Engineer: What surface of the target does the binder cover?

Analyst: A mostly helical patch on a DUF7344 domain-containing protein from Haladaptatus, where nonpolar side chains lie among charged and polar ones. All structures and outcomes here are computed, and no experiment supports them.

Engineer: The target sequence is: MNHPPQTGHPSTRDLTPSIASNVLANATCRTAIQYFSATETDVTDLDELVDYVHEEVATITAPEQARIELVHIHLPKLADYDVIEYDERSEVIRYRSYPQLEAILDLTTQSEGGDEDDG

The starting minibinder is: SRRRRREREALMRRLERLARRLKRRPGVNPRLLERFVGFVREYVDHGFVLSDEQLANLLLDLFEDAGLTPDEVREFMSIVREIMAAQQ

Modelled complex:
């Protein structure tokens, strides 16, 4: 009976469905990923991402709120899952493209979770 | 008010003491715990408040990744809720 080696994982390019669901369940985290699809870029800086999240997530009422959530919660989580590369010193974020995530994002863009405000 | 500010400061010190204690336990990820304490401190500094529901959505998954037991999570979250109540 042969089992694959447990420590010889394939590259992190294959996200499990559980990780993809976790990343996309939180509106701020999901919006941060959607930034890269919406702008068709794979690199941005923290200030640009903060502004986008602040504008798009209705429950975030100040740019500092977005920054705090991104820096302490979402960017480290996304980096741990290898969805992004985040250089804390330069505050540069690089998105790694995953077809699985992008397919789920197409489904979730039809309706936004959370409150919507024109502000 | 000055009384609420003193209360928040005391609660933040309690949270920081608890975090120092928890970081000594081998199953805890100290970097994740420090990031969470920093998150709370920044919220206090900016006057932001999180509801219990928002706290659950942001923070319970983080605590599992940090290696806290259910009792440790309850103790930590109890202080965080008191901090948020003092912000209002």
């Amino acid at each position: 009976m042969n089992h694959p080696p447990q420590t010889g994982h394939p590259s992190t390019r294959d996200l499990t469905p559980s990780i993809a669901s976790n990343v996309l369940a939180n509106a701020t985290c999901r919006t941060a990923i959607q930034y890269f699809s919406a702008t068709e870029t794979d690199v941005t800086d923290l200030d640009e991402l903060v502004d986008y999240v602040h504008e798009e997530v209705a429950t975030i009422t100040a740019p500092e709120q977005a920054r705090i959530e991104l820096v302490h919660i979402h960017l480290p989580k996304l980096a741990d899952y290898d969805v992004i590369e985040y250089d804390e010193r330069s505050e540069v974020i690089r998105y790694r493209s995953y077809p699985q995530l992008e397919a789920i994002l197409d489904l979730t863009t039809q309706s936004e979770g959370g409150d919507e405000d024109d502000g | 008010s000055r009384r609420r500010r003193r209360e928040r400061e005391a609660l933040m010190r309690r949270l920081e003491r608890l975090a120092r204690r928890l970081k000594r336990r081998p199953g805890v990820n100290p970097r994740l715990l420090e990031r969470f304490v920093g998150f709370v401190r920044e919220y206090v500094d900016h006057g932001f408040v999180l509801s219990d529901e928002q706290l659950a959505n942001l923070l319970l998954d983080l605590f599992e990744d940090a290696g806290l037991t259910p009792d440790e999570v309850r103790e930590f979250m109890s202080i965080v809720r008191e901090i948020m109540a003092a912000q209002q």

How do they meet?

Analyst: The binder's second helix and the following loop lie along the target's helical stretch from E64 to P76. Its third helix reaches target E69 and N22.

Engineer: How does the first trial, F39E/L59D on the binder, fare?

Analyst: It is predicted to be deleterious. Binder F39, in helix 2, rests against target I68, E69, H72 and I73, while L59, in helix 3, grazes I73. The variant has no reliable placement. Acids probably suit these isoleucines poorly, but the swaps can't be judged separately.

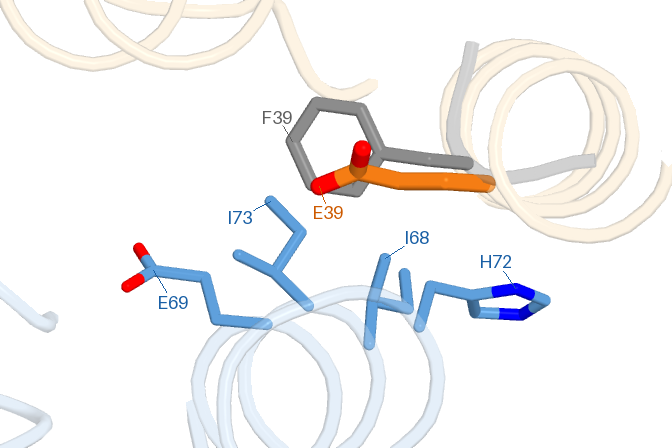
F39E beside target I68, E69, H72 and I73, with the old side chain gray, the new one orange and target residues blue. Each close-up shows one of several predicted models, with close polar atoms joined by dashes; some don't hold up in repeat predictions, and the text doesn't count them.

Engineer: What about F39S/E42D/L62D?

Analyst: Predicted affinity decreases, and the binding geometry becomes uncertain. Serine removes the ring at 39, aspartate shortens helix 2's E42, which lay against target I68 and H72, and helix 3's L62 turns acidic near target I73. Any could contribute.

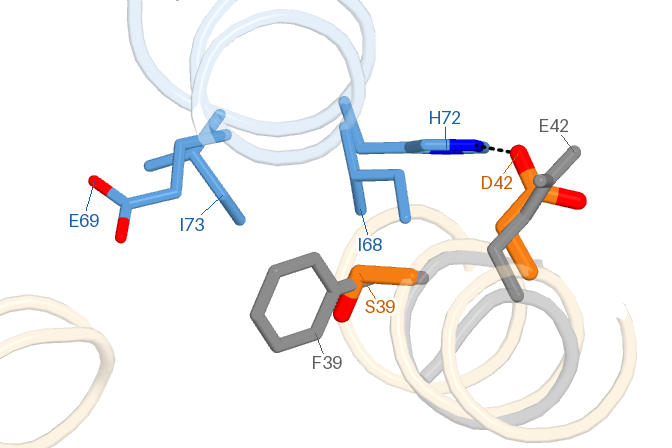
F39S and E42D with target I68, E69, H72 and I73.

Engineer: And Y43F/F48Q/L58F?

Analyst: That is expected to reduce affinity sharply. Helix 2's Y43 loses the hydroxyl that bonded to target Q65. The loop's F48, which covered target A62, E64, Q65 and I68, turns polar, and helix 3's L58 grows beside target E69. No dependable complex emerges to single one out.

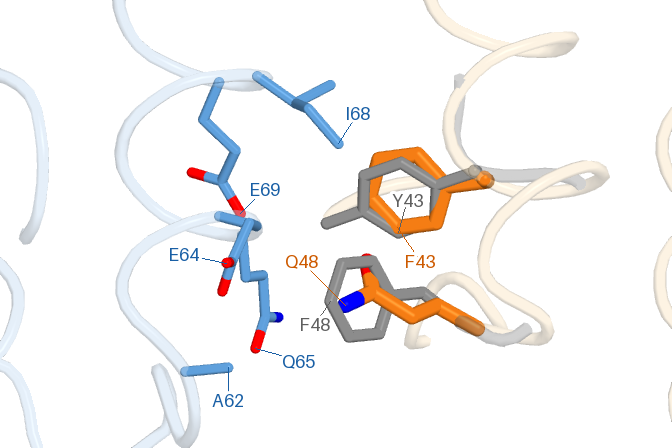
F48Q and Y43F, overlaid on the earlier design's pose, near target A62, E64, Q65, I68 and E69.

Engineer: What does N57D do?

Analyst: It is predicted to be beneficial and becomes the running best. In helix 3, the asparagine had no lasting target contact, and the aspartate only brushes target N26. Binder R35 now leans on target H72, and L62 on I73, so the benefit may be indirect.

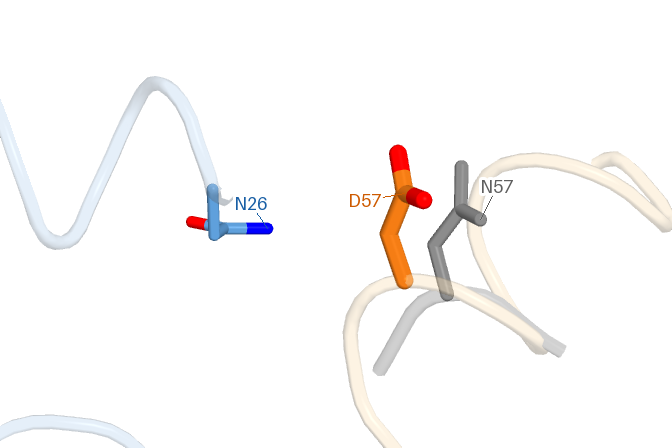
N57D near target N26.

Engineer: With D57 carried forward, how about F48W?

Analyst: Predicted affinity decreases. Tryptophan keeps target E64, Q65 and I68 but misses A62, and binder H46 loses E64, although F39 gains a backbone hydrogen bond with target H72. The larger ring seems to fit less neatly.

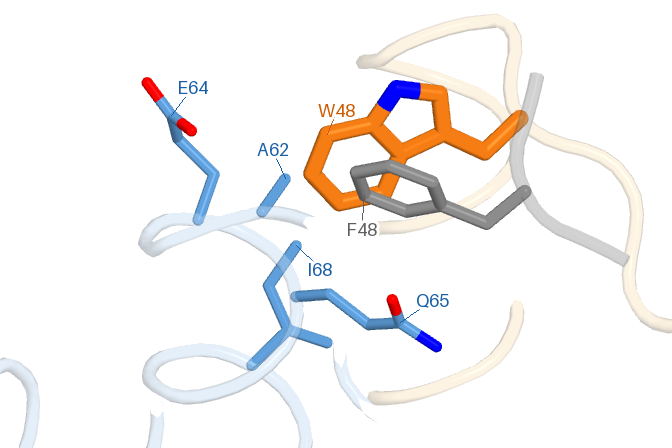
F48W against target A62, E64, Q65 and I68.

Engineer: F39R by itself?

Analyst: It is predicted to be strongly deleterious. The ring's contacts with target I68, E69, H72 and I73 give way to an unsettled interface. Even with the acidic E69 nearby, a flexible, charged side chain appears a poor substitute for a flat, nonpolar one.

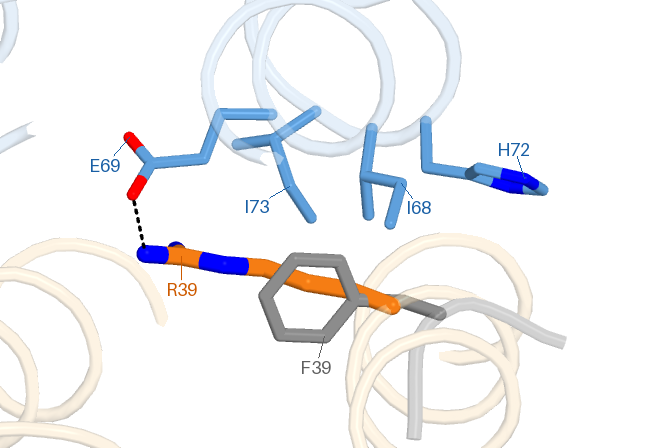
F39R beside target I68, E69, H72 and I73.

Engineer: What comes of R35W/F48V/Q54Y?

Analyst: Predicted affinity decreases steeply. Helix 2's R35 lay against target H72 and P76, and helix 3's Q54 skimmed target T59. Both become bulky aromatics while the loop loses its ring. With no trustworthy placement, the cause stays open.

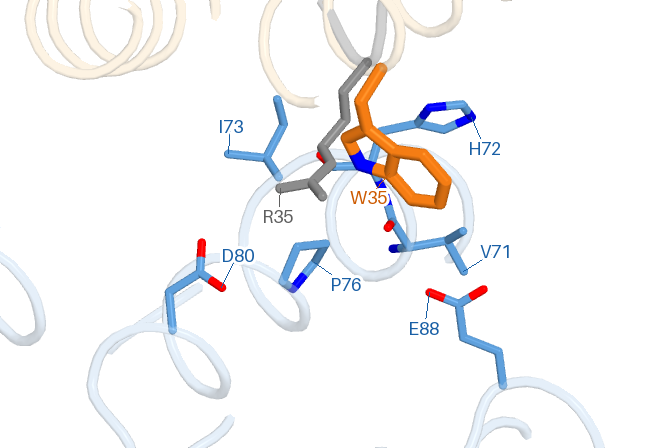
R35W, overlaid on the earlier design's pose, near target H72, P76 and E88.

Engineer: And F39W/L58Y/D65Q?

Analyst: Together they are expected to reduce affinity. W39 keeps target I68, H72 and I73 but loses E69. Binder Y58 and Q54 hydrogen-bond to that E69, and binder Q65, in helix 3, to target Y81. However, binder Y43 loses its bond to target Q65, and L62 leaves I73. New hydrogen bonds apparently need not offset lost contacts.

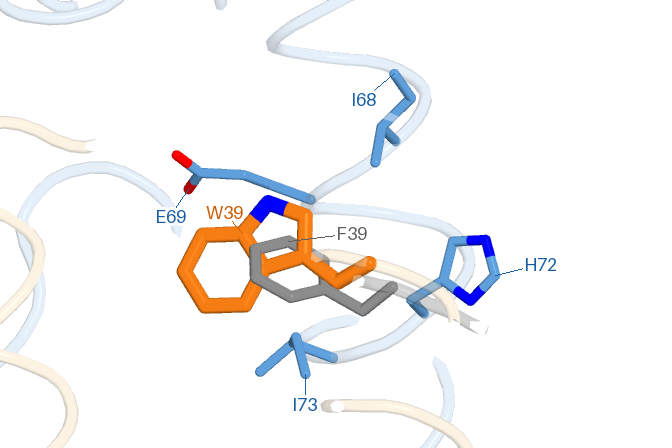
F39W with target I68, E69, H72 and I73.

Engineer: How does L33V/Y43M do?

Analyst: It is expected to enhance affinity, and both swaps enter the running best. Helix 2's position 33 has no persistent target contact either way. M43 stays against target Q65 and I68 without tyrosine's hydrogen bond, while binder L62 slips off I73. Flexible methionine may fit better, but the contacts don't explain the gain.

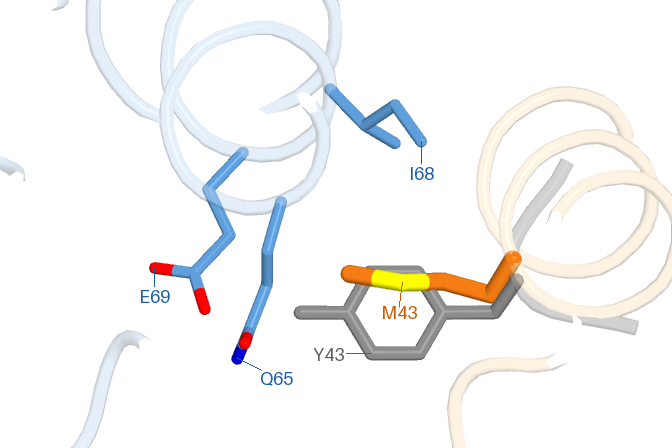
Y43M near target Q65, I68 and E69.

Engineer: What about R14E/R35H/F63M?

Analyst: Predicted affinity increases, and all three join the running best. H35 retains arginine's contacts with target H72 and P76, adding hydrogen bonds to H72, E88 and the V71 backbone. Histidine can both donate and accept such bonds, which plausibly suits this spot. Binder L62 also meets target I73 and K77, and D65 bonds to Y81. Positions 14, in helix 1, and 63, in helix 3, make no regular target contact but could still contribute.

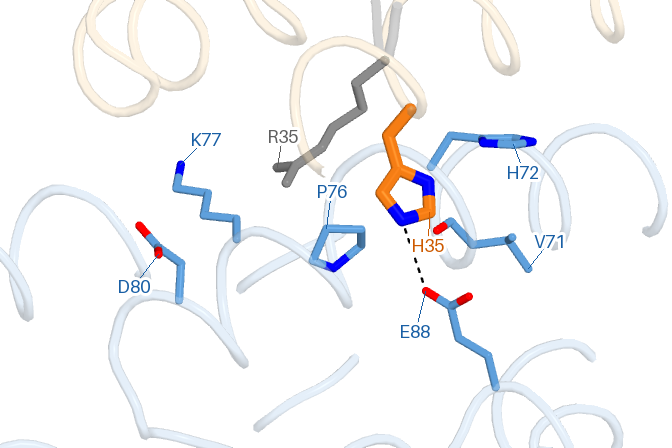
R35H among target V71, H72, P76 and E88.

Engineer: What does L62E do?

Analyst: It is predicted to be neutral, so leucine stays. Glutamate forms a salt bridge with target K77 but gives up I73, which binder F36 picks up. Binder H35 adds a backbone bond with target H72, while D61 loses its bond to N22. These changes seem to cancel.

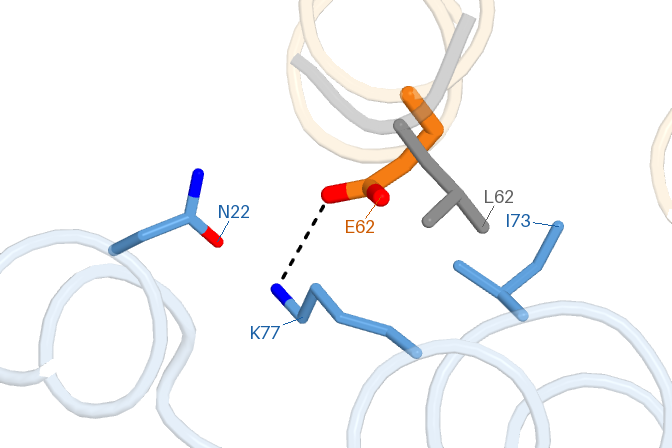
L62E with target N22, I73 and K77.

Engineer: And F39E/L50P?

Analyst: The pair is predicted to be severely deleterious, leaving no credible bound arrangement. An acid again replaces the ring beside target I68, E69 and I73. Proline may also distort the loop, where L50 lightly touched target Q65.

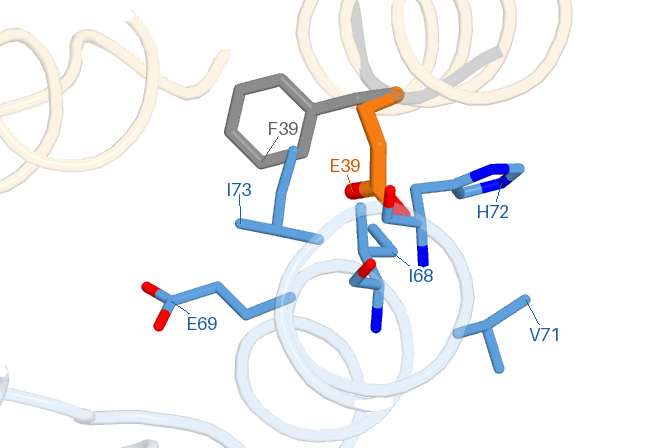
F39E, overlaid on the earlier design's pose, near target I68, E69, H72 and I73.

Engineer: How about L32K?

Analyst: It is expected to reduce affinity greatly. This helix 2 leucine rested on target P76, whereas lysine forms a salt bridge with D80. Binder D57 gains a bond to target N26, but H35 loses its hold on H72, and L62 on I73. The charge pair seems to unsettle more valuable contacts.

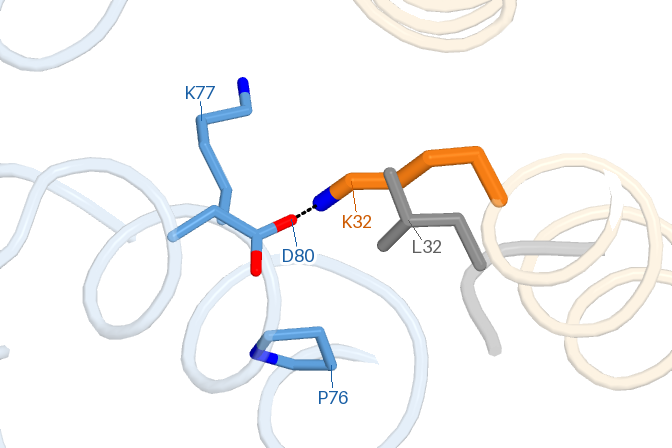
L32K near target P76, K77 and D80.

Engineer: What happens with F36L/A56D/L62E?

Analyst: Predicted affinity is essentially unchanged, and the running best stands. Helix 2's position 36 loses a faint contact with target I73, and helix 3's position 56 remains unengaged. E62 keeps I73 and bridges to K77, again with no net benefit.

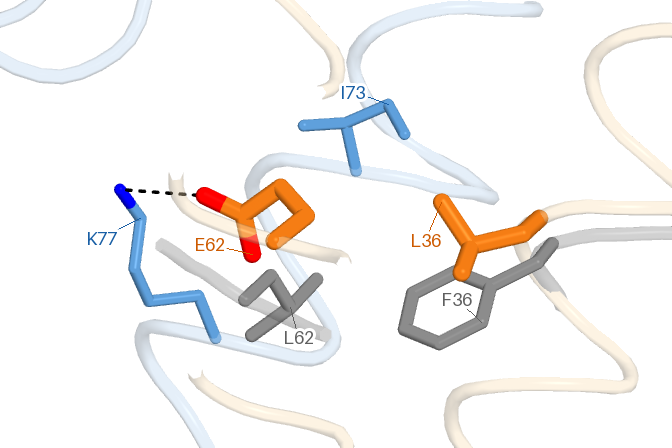
L62E and F36L beside target I73 and K77.

Engineer: D45A?

Analyst: It is predicted to be neutral and isn't kept. Neither side chain at this helix 2 position engages the target consistently. Binder D61 loses its bond to target N22, apparently at little cost.

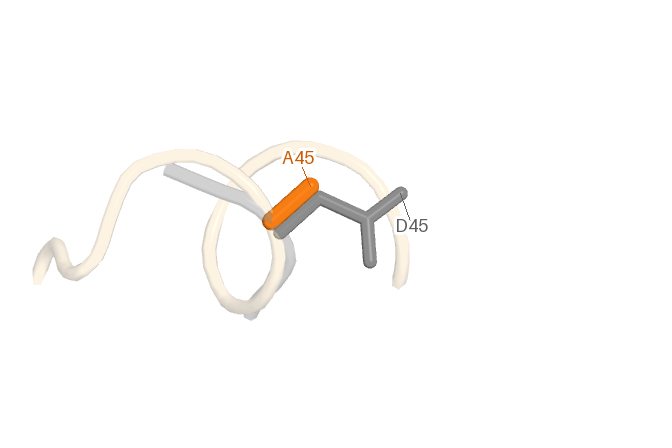
D45A, with no target residue close enough to draw.

Engineer: And F48K?

Analyst: Predicted affinity decreases dramatically. Lysine keeps none of the ring's contacts with target A62, E64, Q65 and I68, despite E64's opposite charge. Binder E42 gains target H72, and D65 replaces D61 at N22, but the loop seems to have lost its anchor.

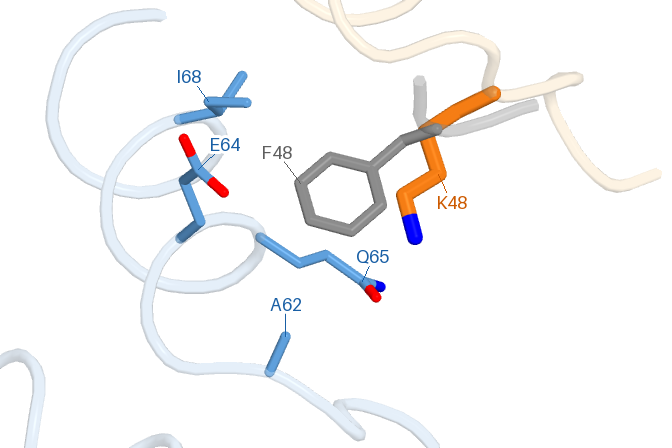
F48K near target A62, E64, Q65 and I68.

Engineer: What about F48L/D57R?

Analyst: They are predicted to be highly deleterious. Leucine reaches target E64 and Q65 but not A62 or I68, and R57 leaves N26. Binder D61 shifts to N26 and D65 to N22, while H35 loses its bond to target H72 and L62 leaves I73. Either the smaller side chain or the reversed charge could be responsible.

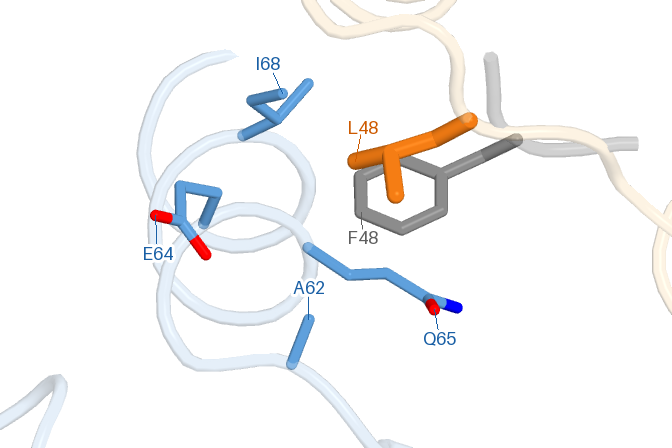
F48L beside target A62, E64, Q65 and I68.

Engineer: Which design is best overall?

Analyst: The one carrying R14E/L33V/R35H/Y43M/N57D/F63M, with a confidently modelled interface and much higher predicted affinity than the start. Its sequence is: SRRRRREREALMRELERLARRLKRRPGVNPRLVEHFVGFVREMVDHGFVLSDEQLADLLLDLMEDAGLTPDEVREFMSIVREIMAAQQ

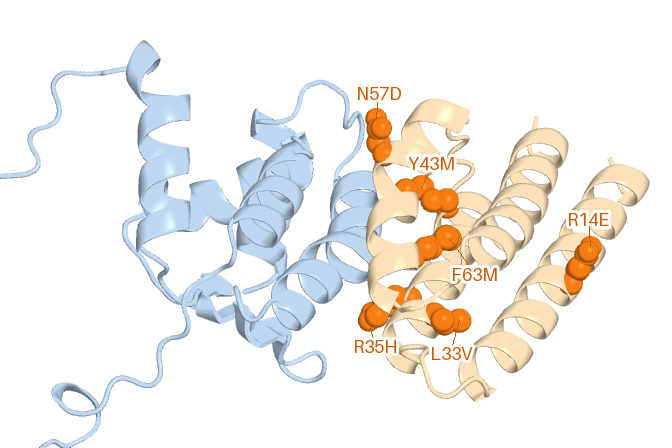
The final complex, with the target pale blue, the binder pale orange and side chains differing from the start as orange spheres.

Engineer: So what does this target want from a binder?

Analyst: The predictions favor phenylalanine at binder 39, over target I68, E69, H72 and I73, and at 48, over A62, E64, Q65 and I68. Every variant replacing either has lower predicted affinity. They also favor leucine at 32 against target P76, and aspartate at 57 near N26. Histidine at 35, bonding to target V71, H72 and E88, and methionine at 43, on I68, belong to the best design, though neither is assessed alone. Position 62 accepts leucine or glutamate beside target K77, and 45 tolerates alanine. Avoid charges at 32, 39 and 48, and be wary of trading close nonpolar contact for a salt bridge or extra hydrogen bonds.